User: The target is an acetyltransferase from Lactobacillales.

Target sequence: MSNYKNRQLLNEINSSNIEQSEKNQKIKELLNVNENLYVTIESPFYFDCGTNIHFSGFFHANMNCTFLDYGDIFFGKNVILGPGVSIYTVNHSLEPAKRFSLEAGTVTIGDNVWIGGSSVINPGITVGNNSVIASGSVVTKSVPENVLVGGNPAKIIKIL

Starting minibinder: SRFTEEQVRQKASRANVLLKSGKRGPFARAGRIYKEKMTDEQFRLYTASLTPESQALLKEVLS

In silico complex, binder last:
Amino acid sequence: MSNYKNRQLLNEINSSNIEQSEKNQKIKELLNVNENLYVTIESPFYFDCGTNIHFSGFFHANMNCTFLDYGDIFFGKNVILGPGVSIYTVNHSLEPAKRFSLEAGTVTIGDNVWIGGSSVINPGITVGNNSVIASGSVVTKSVPENVLVGGNPAKIIKIL
Amino acid sequence: SRFTEEQVRQKASRANVLLKSGKRGPFARAGRIYKEKMTDEQFRLYTASLTPESQALLKEVLS
């Protein structure tokens, strides 16, 4: 499937004035989400490909989220994203001579995770079950289960 | 189905990396999702594109 076609369909959804329930059905079709899953994403939202975002159960994302799904993004069950959350699965090389090369890193978000608004999840990160990412955080290392992390770079604030 | 053969092979390659990195939980989740999302033909290709170690764990996960 061409990324160009998916990006055009995304743009139509983001700019449409249709009811959110109808918009949400179009979003699930676009992302190839199992019709039995309760997945809602408030528009506008943005992705790179649209083919590499995967859901396991209840999911809600508020508006202005970005999913750079060059690599794969896996969401567990009962995941909530605040507004303006960014999930990146692609980096350029840290070596100046290779700066234009792309490196994918799968992102995995566990069950019962809440990612606070304006947070960034970097490529290759795993967020453990039941963990919370405080608003405005930049997650640069994988997050164990049952913790609250926050800041830039995000650090453990509390065991939950 | 929305996956080409190349996309399926890429997903298998990324799954192998998850397991090589010690991320057994994420690997298992990917396998369960792909079992539901892919056609039988696509999932056979996915499975065949995994390393022997990854294949063995996937079989255990799906049993």
């Amino acid at each position: 499937m061409s990324n160009y076609k998916n990006r055009q369909l995304l743009n139509e959804i983001n700019s449409s004035n249709i009811e959110q329930s109808e918009k949400n059905q179009k979003i699930k079709e676009l992302l190839n989400v199992n019709e039995n899953l309760y997945v809602t994403i408030e528009s506008p939202f943005y992705f790179d490909c649209g083919t590499n975002i995967h859901f396991s159960g209840f999911f809600h994302a508020n508006m202005n989220c970005t999913f750079l799904d060059y690599g794969d993004i896996f969401f567990g069950k009962n995941v909530i994203l605040g507004p303006g959350v960014s999930i990146y699965t692609v980096n350029h090389s840290l070596e100046p001579a290779k700066r234009f090369s792309l490196e994918a890193g799968t992102v995995t978000i566990g069950d019962n995770v809440w990612i606070g608004g304006s947070s960034v999840i970097n490529p290759g990160i795993t967020v453990g079950n039941n963990s919370v990412i405080a608003s405005g955080s930049v997650v640069t290392k994988s997050v164990p289960e049952n913790v609250l992390v926050g800041g830039n770079p995000a650090k453990i604030i509390k065991i939950l | 189905s929305r996956f080409t053969e190349e996309q399926v092979r890429q997903k298998a390659s990324r799954a192998n990396v998850l397991l090589k990195s010690g991320k057994r939980g994420p690997f298992a989740r990917a396998g369960r999702i792909y079992k539901e999302k892919m056609t039988d033909e696509q999932f056979r290709l996915y499975t065949a594109s995994l390393t022997p170690e990854s294949q063995a764990l996937l079989k255990e996960v799906l049993s």

Advisor: All structures and binding effects described here are computed predictions, not laboratory measurements.

User: What does Q7->L/K37->F do to the binder? Q7, in helix 1, grazes target M1, while K37, in helix 2, hydrogen-bonds to target H54 and the I53 backbone.

Advisor: The mutant ranks far worse than the starting design, our baseline, and cannot be placed reliably on the target. Phenylalanine cannot make lysine's hydrogen bonds, a plausible cause, though Q7->L may contribute.

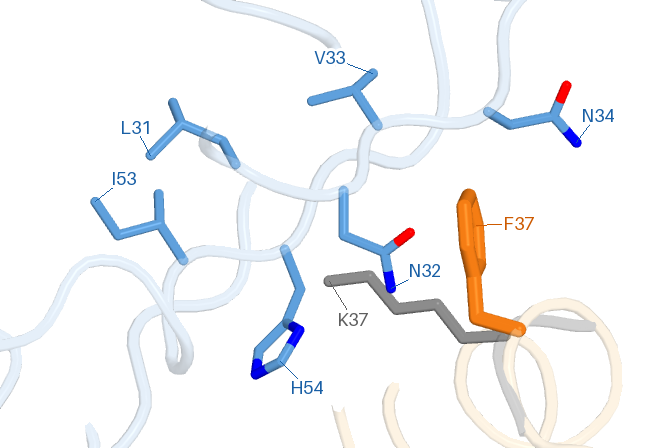
K37->F overlaid on the baseline pose, with the old side chain gray, the new one orange, and target residues including I53 and H54 blue. Each close-up shows one of several predicted models, with close polar atoms joined by dashes; the text counts only contacts that most of the models share.

User: What about I33->M? This helix 2 isoleucine rests against target H54 and F74.

Advisor: It scores far below the baseline. Methionine touches the same residues, so the contacts do not explain the drop.

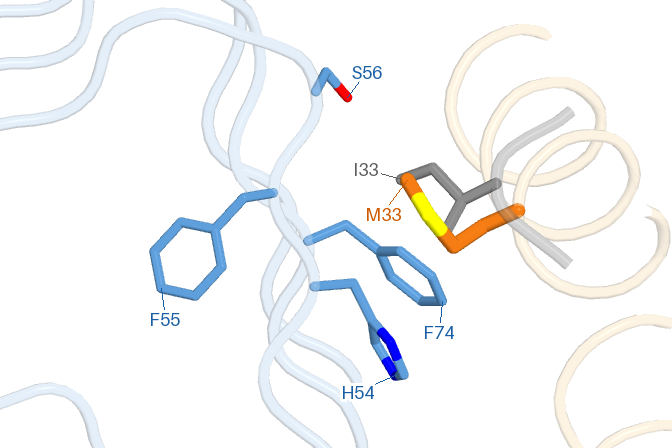
I33->M beside target H54 and F74.

User: And Y34->L? The tyrosine next door hydrogen-bonds to target D72 and leans on F74.

Advisor: This ranks far better and becomes the baseline. Leucine gives up the hydrogen bond and nestles against target H54 and F74, suggesting that a compact nonpolar group suits these rings. Other contacts shift too: binder K11 gains a hydrogen bond to the target's T51 backbone, while binder R29 loses one to target S56.

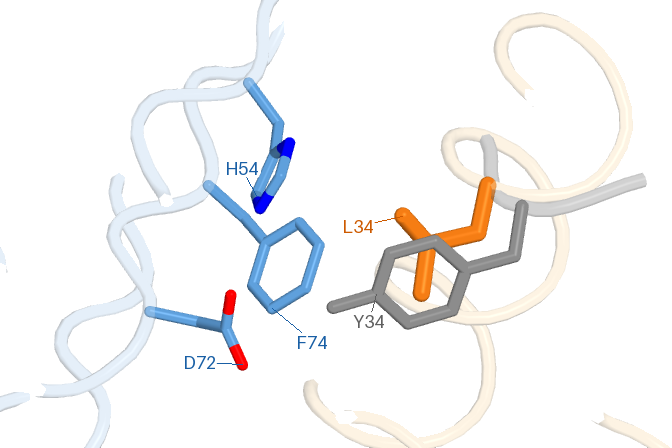
Y34->L with target H54, D72 and F74.

User: How does P26->K/L34->Q fare? In helix 2, P26 lies against target T108 and T126, and L34 against H54 and F74.

Advisor: It is strongly disfavored, with no dependable binding pose. Both mutations put polar groups where nonpolar ones pack, and either could be responsible.

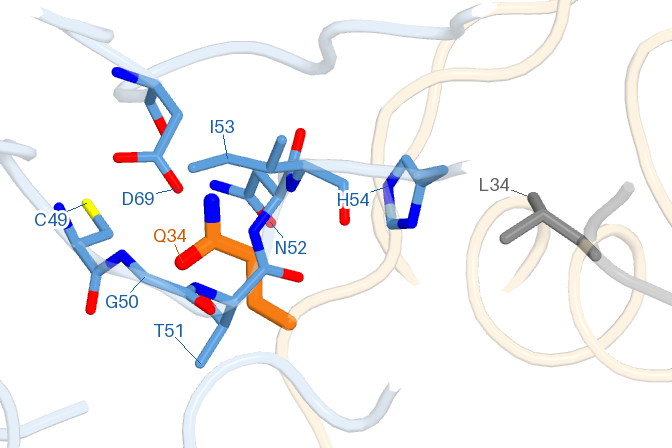
L34->Q overlaid on the baseline pose, near target N52 and H54.

User: What happens with R29->Y/E36->T in helix 2? R29 forms a salt bridge with target D111, hydrogen-bonds to N129 and touches G110; binder E36 brushes target N34.

Advisor: Predicted binding is much weaker. Tyrosine meets target G76 and T108 and hydrogen-bonds to D111, while threonine bonds to target N34. These contacts may not repay the lost salt bridge, but the two mutations' effects cannot be separated.

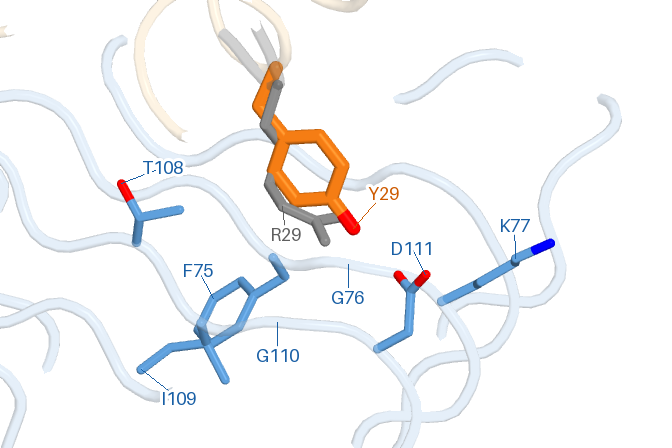
R29->Y among target G76, T108 and D111.

User: And K37->I? The lysine now hydrogen-bonds to target H54 and the L31 and I53 backbones, and lies along N32 and H54.

Advisor: It ranks far worse, and no convincing complex emerges. This single change suggests that the site needs lysine's reach and hydrogen-bonding tip.

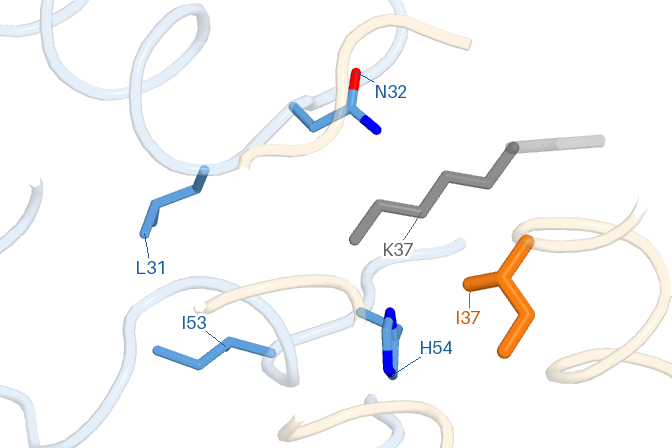
K37->I overlaid on the baseline pose, with target L31, I53 and H54.

User: What about Q7->L/P26->F? Q7 skims target T51, and the proline sits on target T108 and T126.

Advisor: The pair scores far below the baseline. Leucine makes no lasting contact, while phenylalanine keeps proline's partners and adds target I109 and G110. Binder R14 loses its salt bridge to target D72, so the mutations may nudge helix 1 out of position.

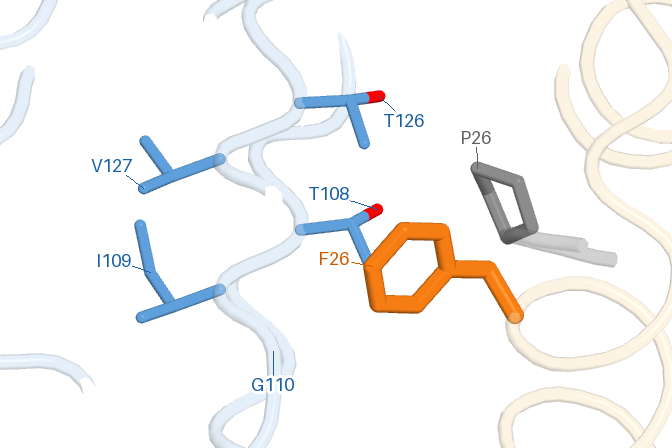
P26->F beside target T108, I109, G110 and T126.

User: How about K11->N/L18->T in helix 1? K11 pairs with target D72 and hydrogen-bonds to N52 and the T51 backbone; binder L18 covers target T106.

Advisor: The calculation heavily disfavors it and finds no reliable pose. Asparagine lacks lysine's charge and threonine offers less nonpolar surface than leucine; both could matter.

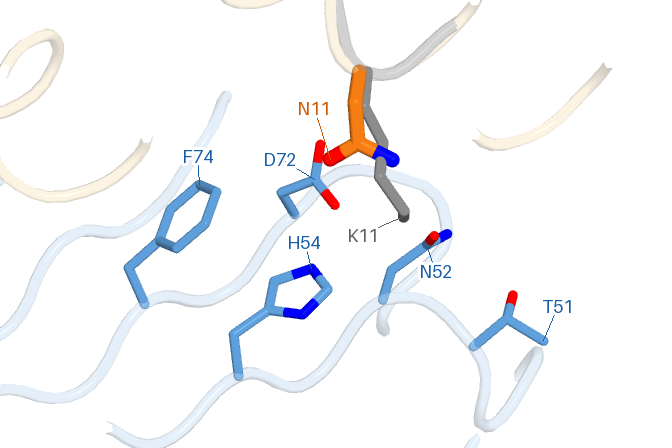
K11->N overlaid on the baseline pose, near target T51, N52 and D72.

User: What does V17->E/R29->M do? V17, in helix 1, has no stable target contact, while R29 engages target G110, D111 and N129.

Advisor: It is predicted to bind more tightly, and both mutations join the baseline. Glutamate also lacks a steady partner, but methionine settles against target F74, F75 and T108. Extra nonpolar packing plausibly outweighs the lost salt bridge, although neither mutation is assessed alone.

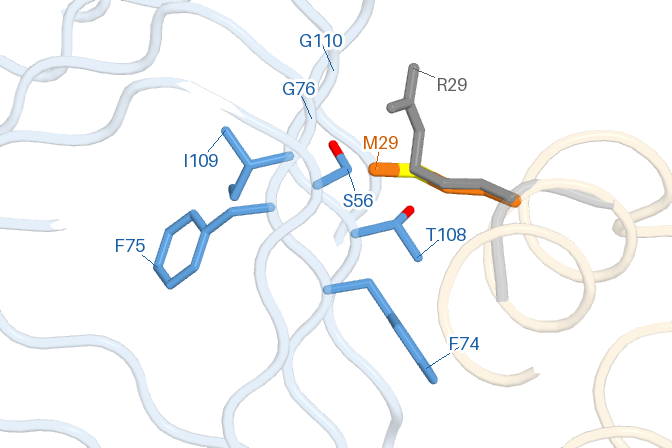
R29->M with target F74, F75 and T108.

User: And R14->I? This helix 1 arginine forms a salt bridge with target D72, hydrogen-bonds to the Y70 backbone and touches G71.

Advisor: It ranks far worse. Isoleucine only grazes target D72 and T106, and binder L18 loses its hold on T106. This acidic spot seems to need a long, positive side chain.

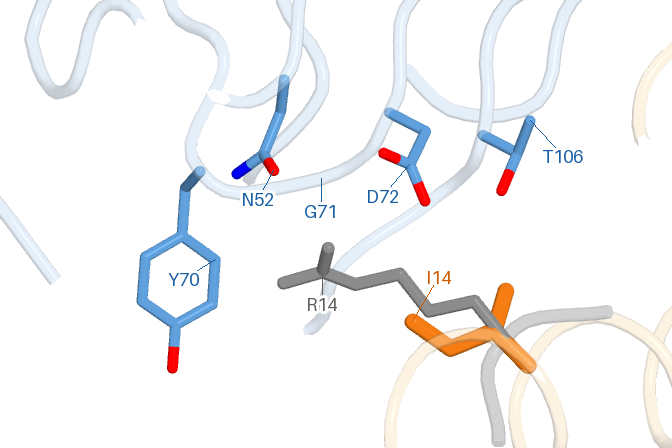
R14->I near target Y70, G71, D72 and T106.

User: What about L34->H, where leucine meets target H54 and F74?

Advisor: The mutant scores far below the baseline, with no trustworthy placement. Histidine's polar ring may be costly to bury there.

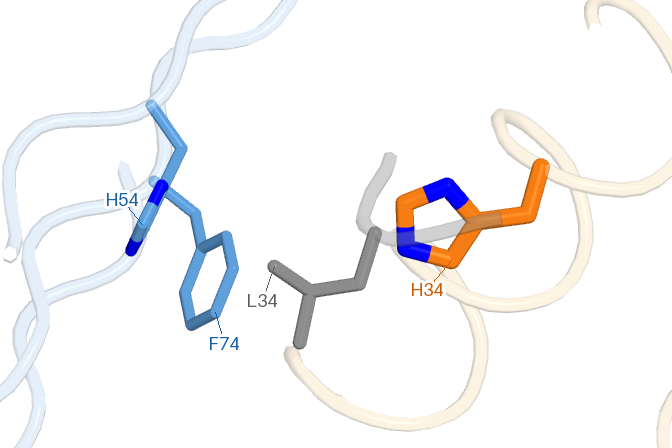
L34->H overlaid on the baseline pose, beside target H54 and F74.

User: How does K11->E/L18->A fare? The lysine bonds to target T51, N52 and D72, and the leucine rests on target T106.

Advisor: It is strongly disfavored, and its pose is uncertain. Glutamate probably repels target D72, and alanine may be too short to reach T106.

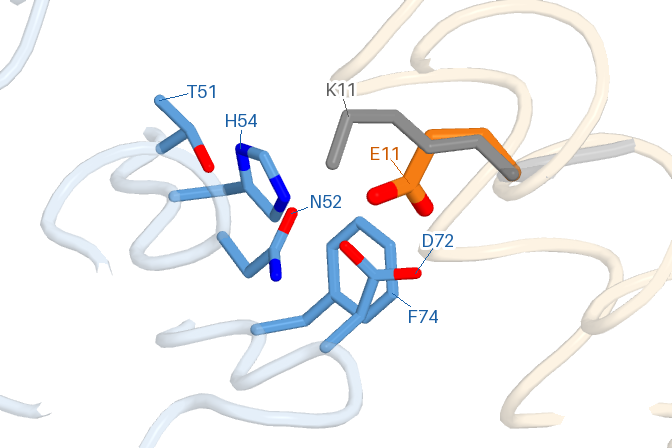
K11->E overlaid on the baseline pose, with target N52 and D72.

User: And K23->E/A30->V? K23, in a loop, hydrogen-bonds to the target's G124 backbone; A30, in helix 2, touches target F74.

Advisor: Much weaker binding is predicted. Glutamate bonds to and rests on target T126 instead, and valine still touches F74, but binder S1, K11 and R14 lose hydrogen bonds. Either the reversed charge or the added bulk might shift the binder.

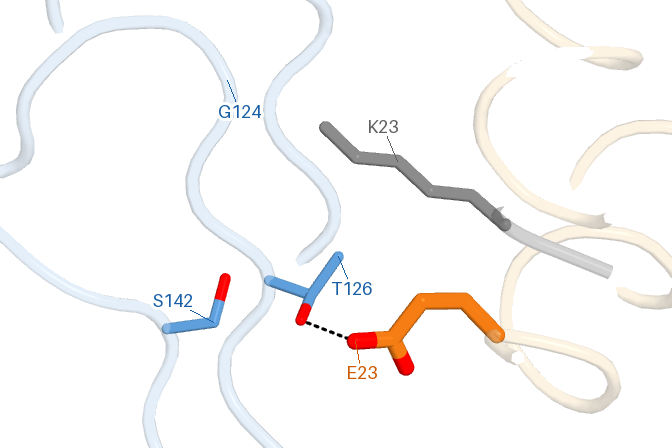
K23->E near target G124 and T126.

User: What does the reversal L34->Y do, with leucine currently against target H54 and F74?

Advisor: It ranks about the same, so leucine stays. Tyrosine contacts both rings and hydrogen-bonds to target H54 and D72. Leucine's earlier advantage apparently depends on the surrounding sequence, which now includes V17->E/R29->M.

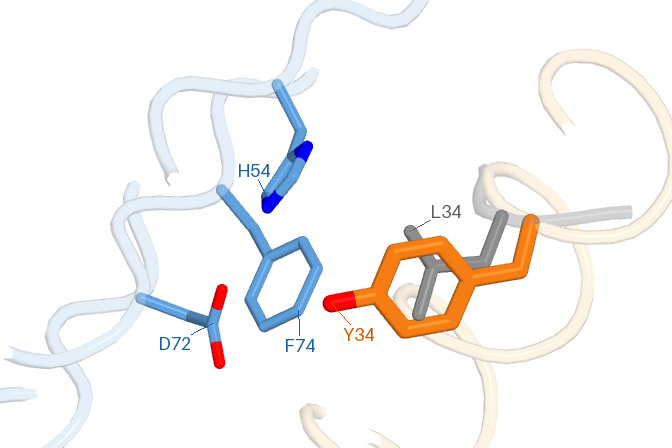
L34->Y with target H54, D72 and F74.

User: What about S1->T/K11->Q? The backbone of the terminal serine hydrogen-bonds to target N32, and the lysine engages target T51, N52 and D72.

Advisor: This scores below the baseline. Threonine touches target N32 and N34, while glutamine makes only a hydrogen bond to D72. Binder R2 gains contacts, but perhaps too little to offset the missing salt bridge; S1->T could also play a part.

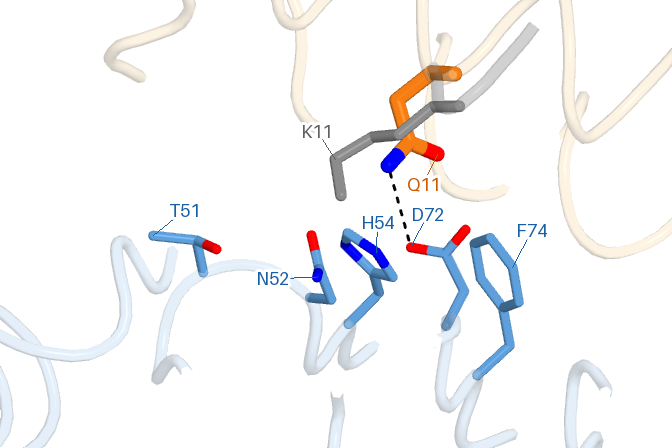
K11->Q beside target T51, N52 and D72.

User: And L34->M, again replacing the leucine on target H54 and F74?

Advisor: It is predicted to bind more weakly. Methionine keeps target H54 but loses F74, suggesting that shape matters as well as nonpolar character.

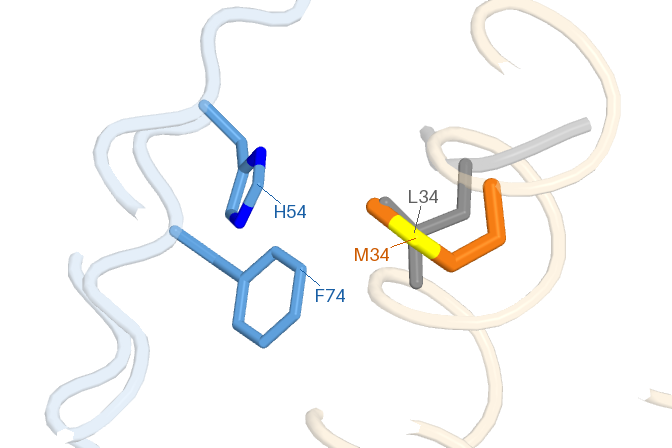
L34->M near target H54 and F74.

User: How about F3->R/A30->D? F3, in the binder's opening loop, leans on target H54, and the alanine on target F74.

Advisor: It ranks far worse, without a credible bound arrangement. Burying aspartate against target F74 is a likely penalty, though the arginine may add to it.

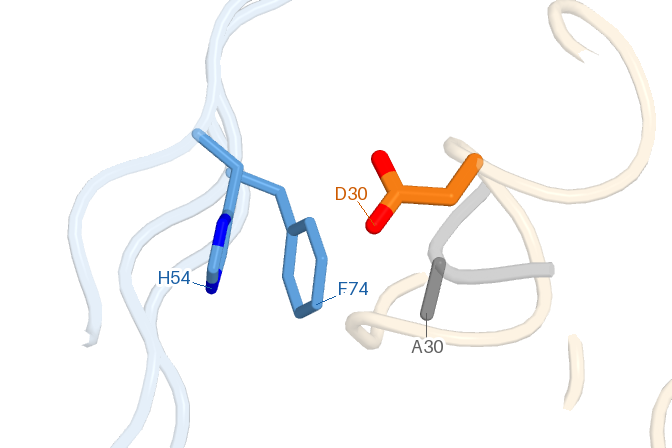
A30->D overlaid on the baseline pose, with target H54 and F74.

User: What does F3->L do, replacing the ring that touches target H54?

Advisor: It scores about level, and the baseline is kept. Leucine merely brushes target T51, so the ring's contact appears dispensable.

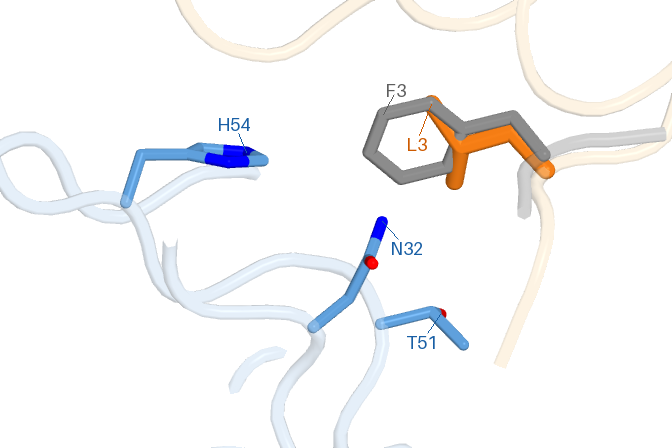
F3->L near target N32, T51 and H54.

User: Which design is best overall?

Advisor: The one carrying V17->E/R29->M/Y34->L, which ranks far better than the start and has a confidently predicted interface.

Its sequence: SRFTEEQVRQKASRANELLKSGKRGPFAMAGRILKEKMTDEQFRLYTASLTPESQALLKEVLS

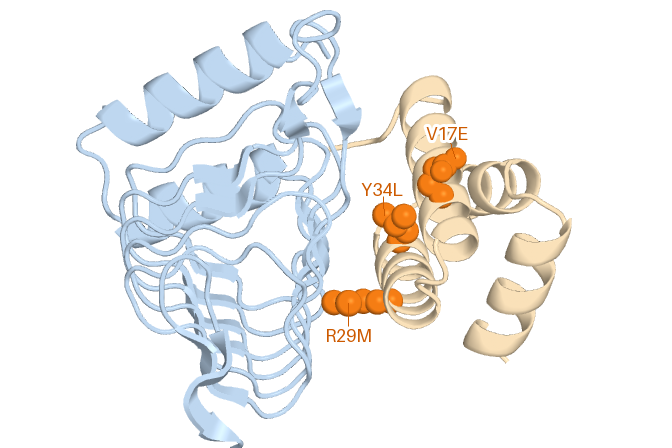
The final complex, with the target pale blue, the binder pale orange, and side chains changed from the start as orange spheres.

User: What does this target want from a binder?

Advisor: The predictions favor a nonpolar patch flanked by long, positive side chains. Binder K11 and R14 pair with target D72, and binder K37 hydrogen-bonds to target H54 and the I53 backbone. Single mutations support keeping R14 and K37; the evidence for K11 comes from double mutants.

Binder M29, A30, I33 and L34 surround target F74. Isoleucine is favored over methionine at 33, and leucine at 34, where tyrosine does about as well in the final sequence. More tentatively, the predictions favor methionine at 29, a small residue at 30, and keeping binder L18, K23 and P26.

They disfavor removing the positive anchors, putting histidine or methionine at 34 and, judging from double mutants, placing aspartate or glutamine against target F74. New contacts seem a poor trade when the salt bridges to target D72 suffer.